The target is the hydrogenase maturation protease from Desulfocapsa.

Target sequence: MESKAKNAGILGIGNLLLSDESFGVHVTEFLEEHYVFPASVTILDGGTAGIYMAPFLEEHDPIFVVDVVNLKDAKPGTLCTFTAEDARNGSMQPRMSPHQLGILEILDICSLRGIEPGCVEFYCVVPESLATGLEMTEAVASKIEKISGLLVERLQKMGHEIRLKEKEHA

Starting minibinder: MEKAYKWLDEALEILSKKAKNKGNDEVAKAFDEFRKELRENGGDNEEEMYKIFQKMKELIYIFKKAQ

Co-folded model of the target and the binder:
């Protein structure tokens, strides 16, 4: 029953020049470095390639978006997950980044085209610093492995055969 | 680049039709002009295609706010 199912997609969003805003991109790098993914899972570094997100959003289902999120009263490094449906109902929109809001706009267009993915989920962290810089804070960087594990677990429960890469013994 | 160009062209077309069906001819015309700009300037020019994409998103926002 798999021959017509779309591949799953992981989309990392971020700006590598703004410290913790690079989180999503670094998660995609971590995933590719540490795990072996089947052909049924596509990982995209969506950093500054925003227009390429639109075809990706139509070609994959489910889609998991990794980004930062602005939670007014949450400590840096706090993890937050929500669905595109949660965002459309208005509860999350004031806290969403411009990237996440842009994704919702694209998904609305995909819906008008009749090609919207059935499942879009956001996996986010609260940033500590968005200052110019190439390094993430420890509070945020320490969450890369946790978010990566949540994504892998989610995909494994759907039947994707994802394995941890074997460690080099040199 | 080819997939993104095709997507944007088709998105602008659909948005124009949707605006016209709601009786908003000025918004429909604006999407049609963005589509013309895309065809004239955006084919092999990623920067121009991205600018048109941002114009499209801005107009959607304005159109939704006016509803």
């Amino acid at each position: 029953m798999e021959s017509k199912a779309k591949n799953a997609g992981i989309l990392g969003i971020g700006n590598l020049l703004l410290s913790d805003e690079s989180f999503g991109v670094h998660v995609t790098e971590f995933l590719e470095e540490h795990y072996v993914f089947p052909a049924s899972v596509t990982i995209l570094d969506g950093g500054t390639a925003g227009i390429y997100m639109a075809p990706f959003l139509e070609e994959h289902d489910p889609i998991f978006v990794v980004d930062v999120v602005n939670l007014k009263d949450a400590k840096p490094g706090t993890l937050c997950t929500f669905t595109a449906e949660d965002a459309r109902n208005g509860s999350m929109q004031p806290r969403m980044s411009p990237h996440q809001l842009g994704i919702l706009e694209i998904l609305d267009i995909c819906s008008l085209r009749g090609i919207e993915p059935g499942c879009v989920e956001f996996y986010c962290v609260v940033p500590e610093s968005l200052a110019t810089g190439l390094e993430m804070t420890e509070a945020v960087a320490s969450k890369i492995e946790k978010i990566s594990g949540l994504l892998v677990e989610r995909l494994q429960k759907m039947g994707h055969e994802i394995r941890l890469k074997e460690k080099e013994h040199a | 680049m080819e997939k993104a160009y095709k997507w944007l062209d088709e998105a602008l077309e659909i948005l124009s039709k949707k605006a016209k069906n709601k009786g908003n001819d000025e918004v429909a015309k604006a999407f049609d002009e963005f589509r013309k700009e895309l065809r004239e300037n955006g084919g092999d020019n990623e920067e121009e295609m991205y600018k048109i994409f941002q114009k499209m998103k801005e107009l959607i926002y304005i159109f939704k706010k006016a509803q």

Every structure and binding outcome described here comes from prediction, not from measurement.

## Variant 1: M1F and E46M

The starting design is the first reference. Binder Met1 makes a backbone hydrogen bond to target Tyr52, and binder Glu46, in helix 3, rests against the same tyrosine. Going by the prediction, M1F with E46M is a loss for binding. No reliable pose emerges. Both substitutions alter partners of Tyr52, so neither can be blamed alone.

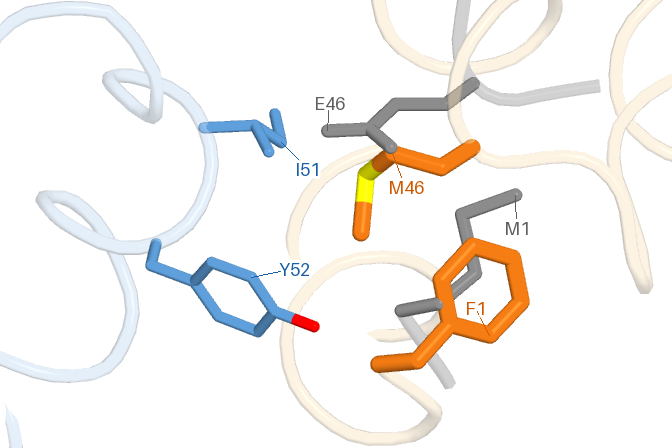
M1F and E46M near target Ile51 and Tyr52, with old side chains in gray, new ones in orange and target residues in blue. Throughout, dashed lines are the polar contacts of just the one model drawn; the description keeps to bonds found in a majority of the models.

## Variant 2: E10W, A11Y and K18W

In binder helix 1, Glu10 forms a salt bridge with target Arg113, Ala11 grazes target Ile109 and Arg113, and Lys18 lies against target Leu112. The model reports impaired binding for these three substitutions. The binder's placement becomes uncertain, perhaps because three aromatic rings overcrowd one helical face.

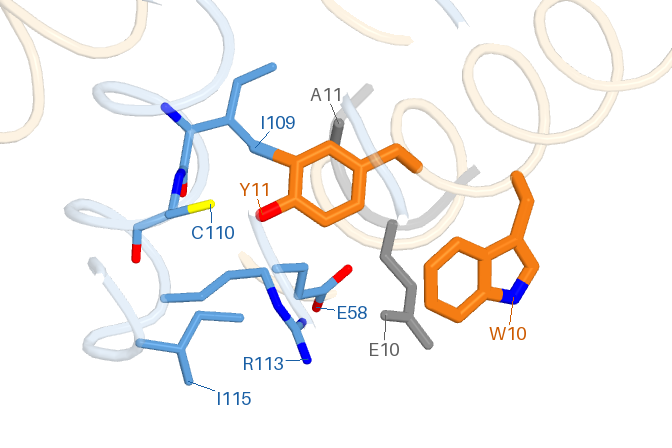
A11Y and E10W near target Glu58, Ile109, Cys110 and Arg113.

## Variant 3: L15R

Binder Leu15, in helix 1, makes light contact with target Leu112. When L15R is introduced into the reference, predicted binding is weakened. There is no dependable pose to inspect, but a charged guanidinium group is plausibly a poor neighbor for leucine.

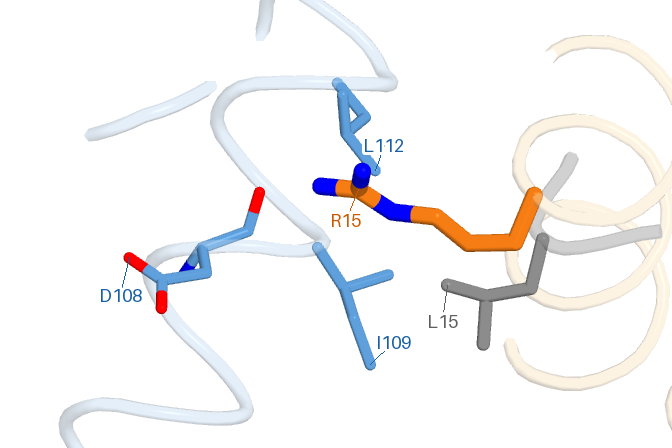
L15R overlaid on the reference pose, near target Asp108, Ile109 and Leu112.

## Variant 4: A11W

Binder Ala11, which just reaches target Ile109 and Arg113, now changes alone. A11W is a computed loss for binding, with no well-defined complex. Taken with the earlier tyrosine, this suggests that position 11 has little room for a ring.

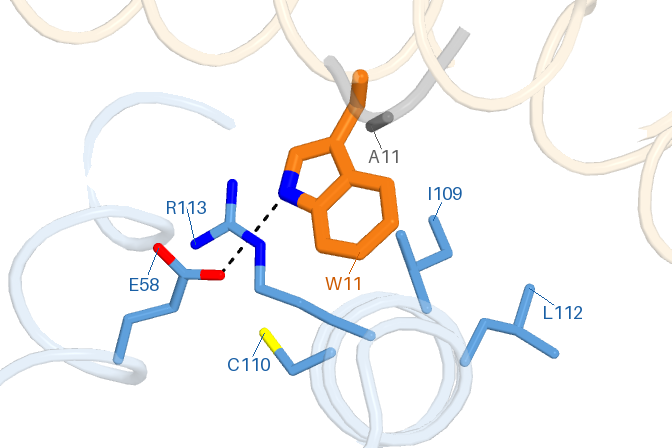
A11W near target Ile109, Cys110, Leu112 and Arg113.

## Variant 5: E10P

Proline replaces binder Glu10, the salt-bridge partner of target Arg113. The model returns greatly improved binding for E10P, and this variant becomes the reference.

Pro10 has no steady contact with the target, but the binder shifts. Its Trp7 gains packing with target Pro55, its Leu15 with target Arg113, and its Phe53 with target Gly50. Binder Lys3 loses target Pro55 and a salt bridge to target Glu59, while Trp7 stops packing against target Glu58. The benefit probably comes from this reseating of hydrophobic side chains, which can outweigh exposed salt bridges.

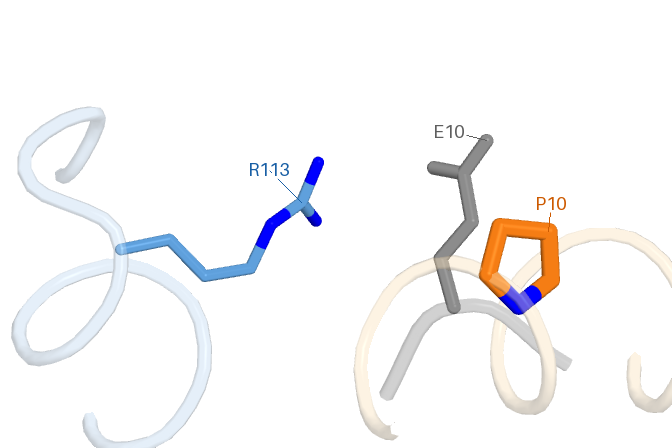
E10P near target Arg113.

## Variant 6: K18Q and K57R

Binder Lys18 now donates a hydrogen bond to the backbone of target Leu112, while binder Lys57, in helix 3, packs and forms a salt bridge with target Glu105. When K18Q and K57R enter the reference, predicted binding is much weaker and the pose is unresolved. Glutamine's shorter reach or arginine's broader tip could be responsible.

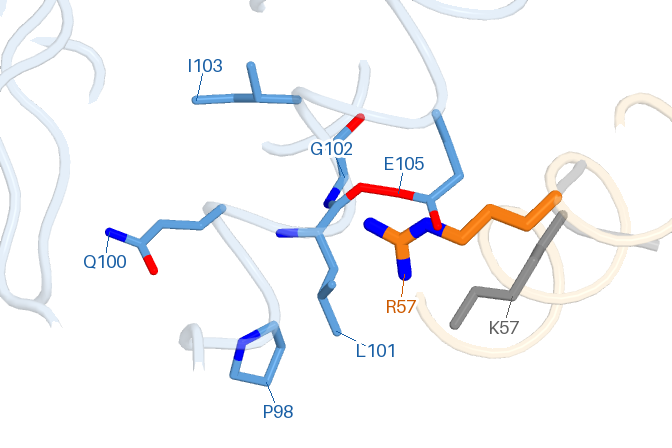
K57R overlaid on the reference pose, near target Gln100, Gly102 and Glu105.

## Variant 7: M1S, K3R and I60M

Binder Met1 and Lys3 both lean on target Tyr52. Binder Ile60, in helix 3, sits among target Glu105, Asp108, Ile109 and Leu112. As modelled, the three substitutions are a large loss for binding.

Arg3 keeps the tyrosine contact, Ser1 loses it, and Met60 only brushes Asp108. The pose shifts, bringing binder Trp7 off target Pro55 and onto target Arg113. Flexible methionine may fill the site at position 60 poorly, although its effect is not isolated.

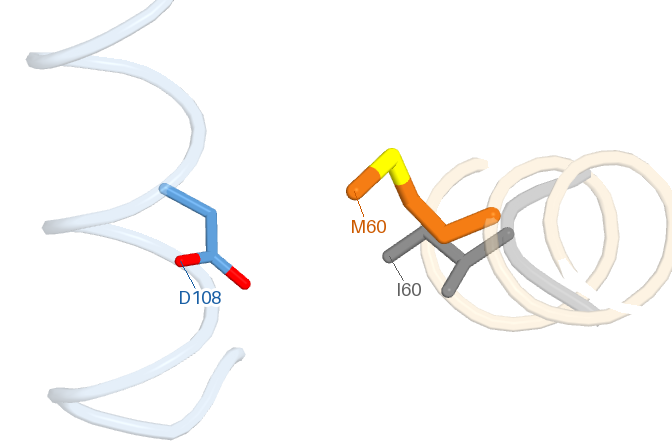
I60M near target Asp108, with the old binder overlaid on the new pose.

## Variant 8: E2M and F63D

Binder Glu2, in the N-terminal loop, skims target Tyr52, and binder Phe63, in helix 3, packs against target Leu112. The model gives severely impaired binding for E2M with F63D, and cannot place the binder reliably. F63D is the likelier cause, since it offers a carboxylate to a hydrophobic side chain.

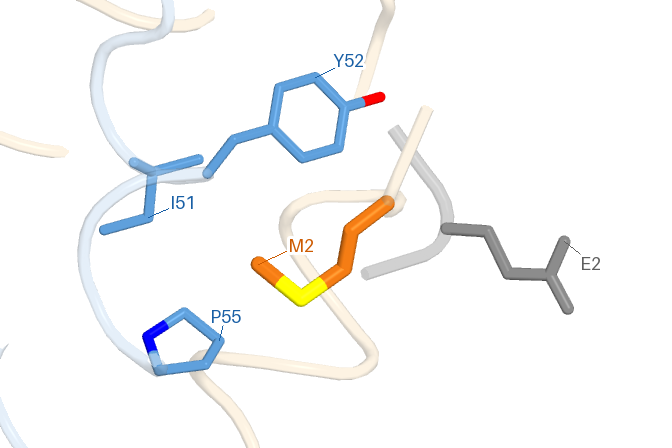
E2M overlaid on the reference pose, near target Ile51, Tyr52 and Pro55.

## Variant 9: K3H and E46D

Binder Lys3 rests on target Tyr52, whereas binder Glu46 no longer has a steady partner on the target. When K3H and E46D are introduced, predicted binding is improved, and both carry forward into the new reference. His3 touches Tyr52 only lightly and Asp46 makes no lasting contact, so the contacts do not explain the gain.

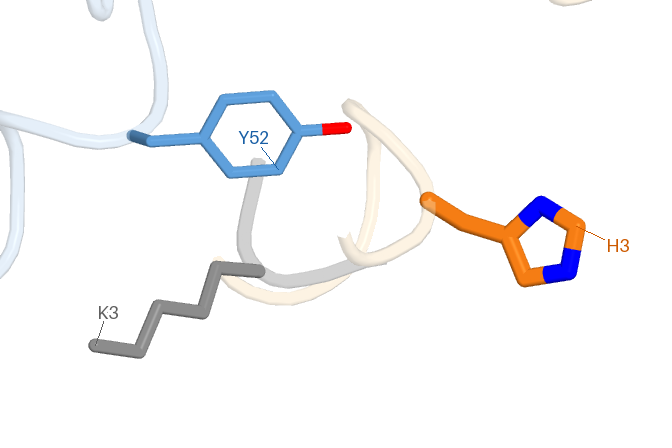
K3H near target Tyr52, with the old binder overlaid on the new pose.

## Variant 10: I14T

Binder Ile14, in helix 1, lies against target Arg113. By prediction, I14T is a major loss for binding. Thr14 still meets Arg113, and binder Ala4 and Trp7 even gain packing with target Tyr52 and Glu58, respectively. The contacts alone do not account for the loss, though the smaller, polar threonine may cover the arginine's aliphatic stem less well.

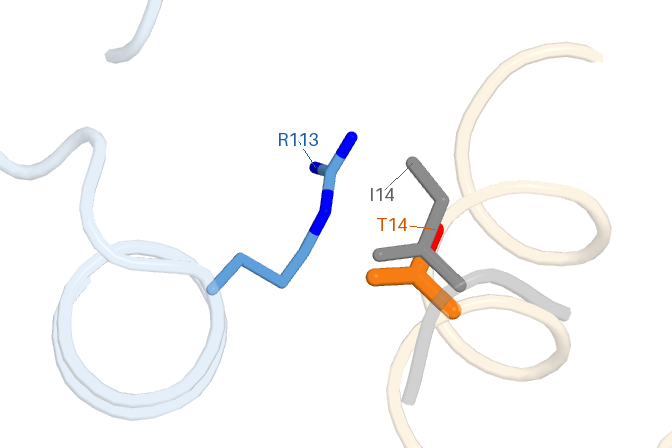
I14T beside target Arg113.

## Variant 11: A4P

Binder Ala4, in the N-terminal loop, makes glancing contact with target Ile51 and Tyr52. The model's output for A4P is strongly impaired binding, without a trustworthy pose. Proline restricts the backbone, possibly in a way that this particular reference cannot accommodate.

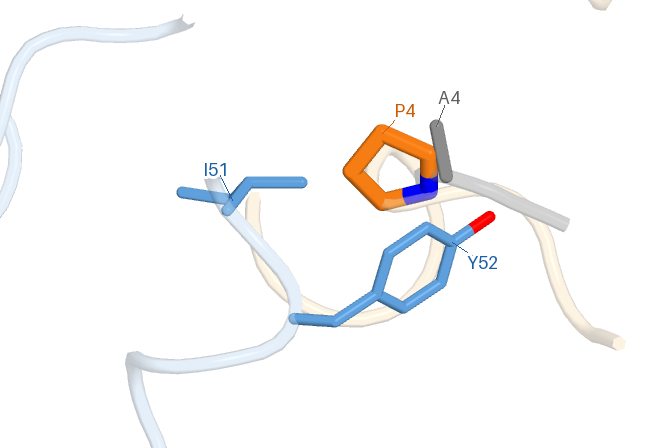
A4P near target Ile51 and Tyr52.

## Variant 12: A4V, K57Q and K64A

Binder Ala4 borders target Ile51 and Tyr52, while binder Lys57 and Lys64 pack against target Glu105 and Leu112, respectively. When all three are substituted, predicted binding falls sharply and no clear complex forms. Removing two positive charges near an acidic stretch of the target may contribute, as may the added bulk at position 4.

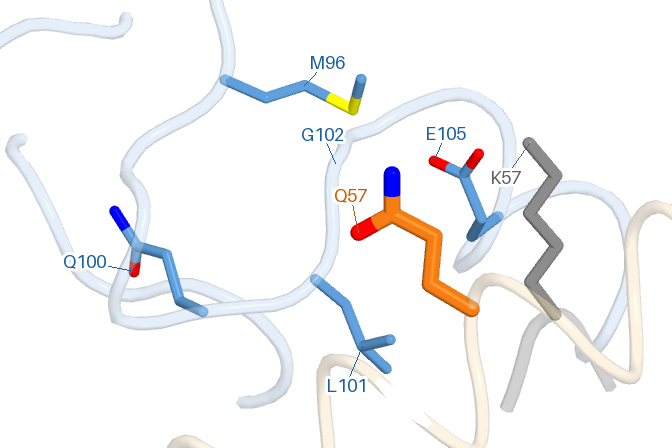
K57Q near target Gln100, Leu101, Gly102 and Glu105.

## Variant 13: M1P, M56L and Y61A

Binder Met56, in helix 3, contacts target Ile51, Glu105 and Ile106. Binder Met1 and Tyr61 have no steady target partners. In the model, these substitutions are a non-event for binding, and the reference stays as it is.

Leu56 packs against target Glu105 and Ile109, while Pro1 and Ala61 remain unengaged. Binder Ala4 gains target Tyr52, and binder Leu15 loses Ile109. One set of hydrophobic contacts appears to stand in for another.

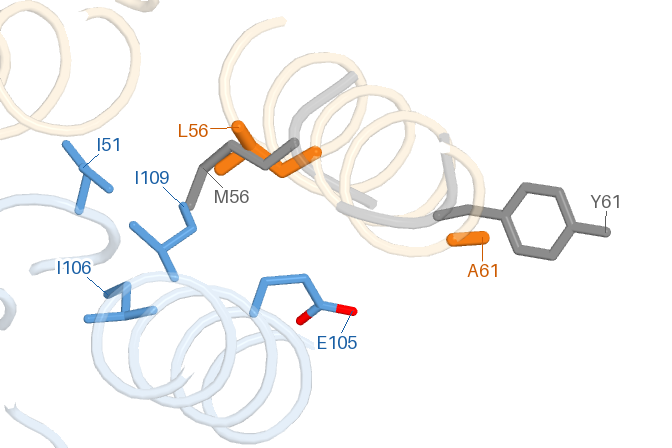
M56L and Y61A with target Ile51, Glu105, Ile106 and Ile109.

## Variant 14: I60L

Binder Ile60, nestled among target Glu105, Asp108, Ile109 and Leu112, is exchanged for its isomer. The model reports greatly impaired binding for I60L and finds no convincing pose. Size and hydrophobicity hardly change, so shape is the probable cause: isoleucine branches at the β-carbon, whereas leucine, like the methionine tried earlier, does not.

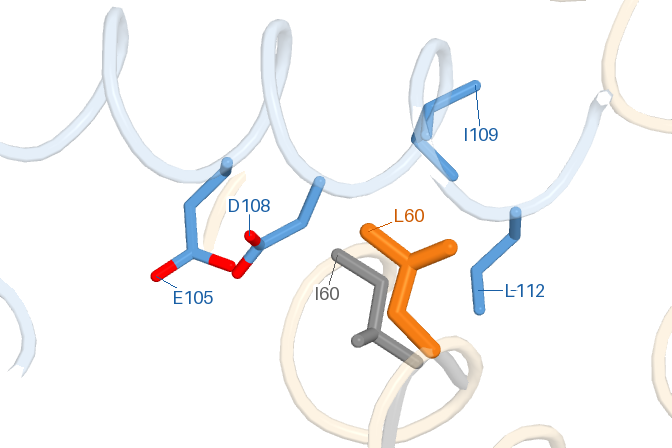
I60L overlaid on the reference pose, near target Glu105, Asp108, Ile109 and Leu112.

## Variant 15: M1P and A4P

Binder Met1 has no stable hold on the target, and binder Ala4 lightly meets target Ile51 and Tyr52. When both become proline, predicted binding is greatly weakened and the pose is again uncertain. The result resembles A4P alone, so M1P appears to offer no rescue.

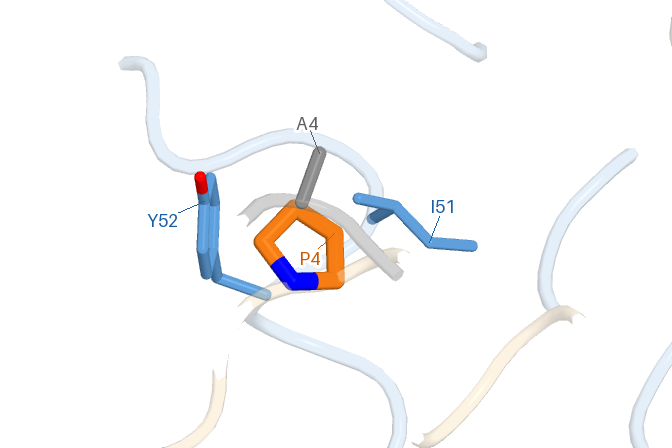
A4P beside target Ile51 and Tyr52.

## Variant 16: A4P, P10E and I60V

Binder Ala4 grazes target Ile51 and Tyr52, binder Pro10 lacks a steady contact, and binder Ile60 meets target Glu105, Asp108, Ile109 and Leu112. Together, A4P, P10E and I60V are a predicted gain for binding, and all three pass into the new reference.

Pro4 makes a backbone hydrogen bond to Tyr52, and binder Tyr5 and Leu8 gain packing against Ile51. Val60, which is β-branched, keeps Asp108, Ile109 and Leu112, although both it and binder Lys57 lose Glu105. The restored Glu10 does not recover its salt bridge.

Proline at position 10 is thus dispensable here, and the effect of A4P depends on its company. Removing the helical proline may let the loop accept one, but no variant isolates that pairing.

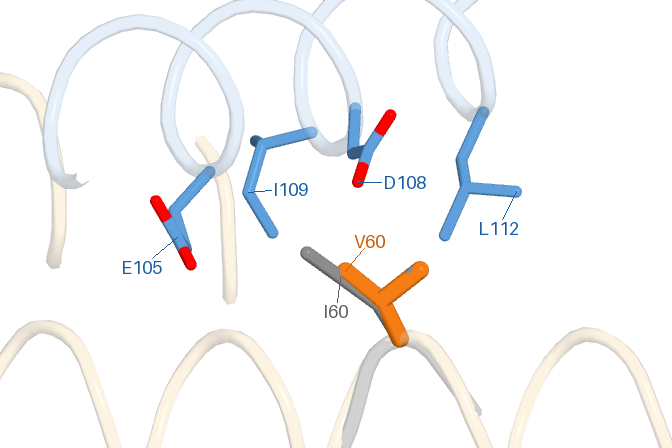
I60V among target Glu105, Asp108, Ile109 and Leu112.

## Variant 17: H3K

Binder His3, now without a steady target contact, reverts to lysine. The model returns severely impaired binding for H3K, with no reliable placement. Direct contacts offer no explanation, but histidine may help shape the loop that presents binder Pro4 and Tyr5.

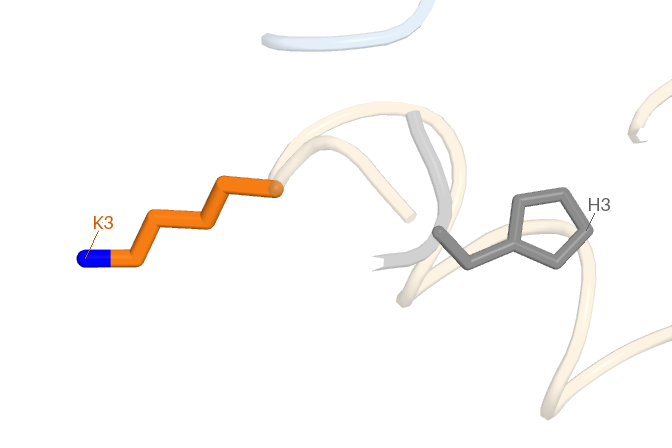
H3K overlaid on the reference pose, with no target residue close enough to draw.

## Variant 18: I14T and F53L

Binder Ile14 rests on target Arg113, and binder Phe53, in helix 3, spans target Gly50, Ile51, Gly102, Glu105 and Ile106. When I14T and F53L are introduced into the reference, predicted binding is greatly weakened.

Thr14 loses Arg113, and Leu53 retains only Gly102 and Glu105. Binder Trp7 also loses Ile51, while binder Lys57 regains Glu105. Leucine seems too small to replace the ring, but I14T is already costly alone in variant 10, so the share due to F53L is unknown.

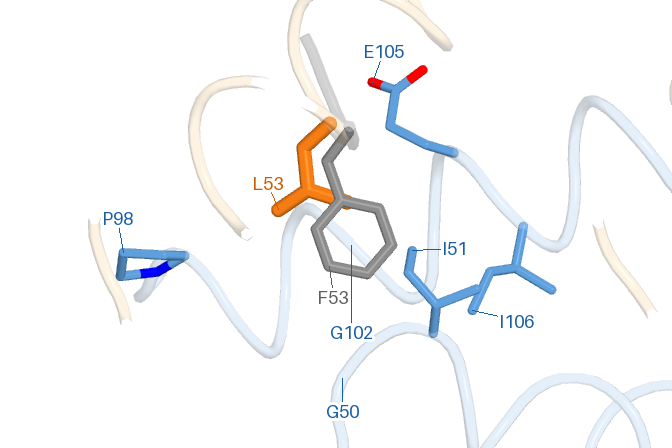
F53L near target Gly50, Ile51, Gly102, Glu105 and Ile106.

## The final design

Variant 16 is the best design overall, with far better predicted binding than the start. It carries K3H, A4P, E46D and I60V, and position 10 is back to glutamate.

Final sequence: MEHPYKWLDEALEILSKKAKNKGNDEVAKAFDEFRKELRENGGDNDEEMYKIFQKMKELVYIFKKAQ

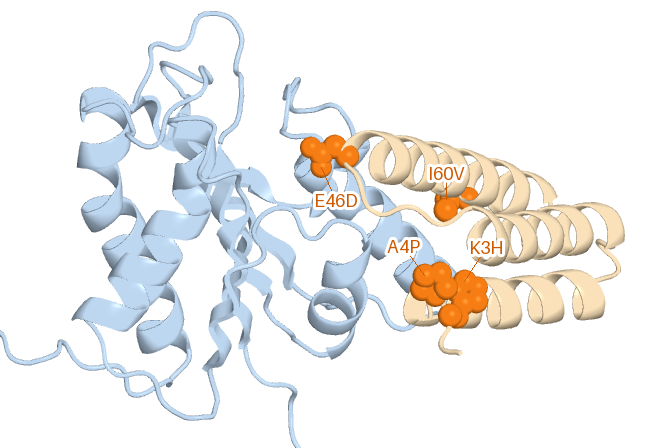
The final complex, with the target in pale blue, the binder in pale orange and side chains that differ from the start as orange spheres.

## What the target wants from a binder

The predictions favor hydrophobic coverage of two target regions, one around Ile51 and Tyr52 and the other along the helix from Gly102 to Arg113. Binder Trp7 and Phe53 bridge them with broad aromatic rings, and Trp7 adds a hydrogen bond to target Glu58. Binder Met56 supports them, and leucine appears tolerable there.

Along the target helix, the favored binder has a small residue at 11, aliphatic side chains at 14 and 15, a β-branched hydrophobic residue at 60 and phenylalanine at 63. Its Lys18 and Lys64 engage target Leu112. At the other region, binder Pro4, Tyr5 and Leu8 cover target Ile51 and Tyr52, and binder His3 is preferred to lysine despite having no steady contact.

The predictions disfavor large rings at binder position 11, threonine at 14, arginine at 15 and leucine at 60. Leucine at 53, methionine at 60 and aspartate at 63 are also suspect, though each appears only in combination. Proline at 4 is favored only alongside P10E and I60V, so those three substitutions are best kept together.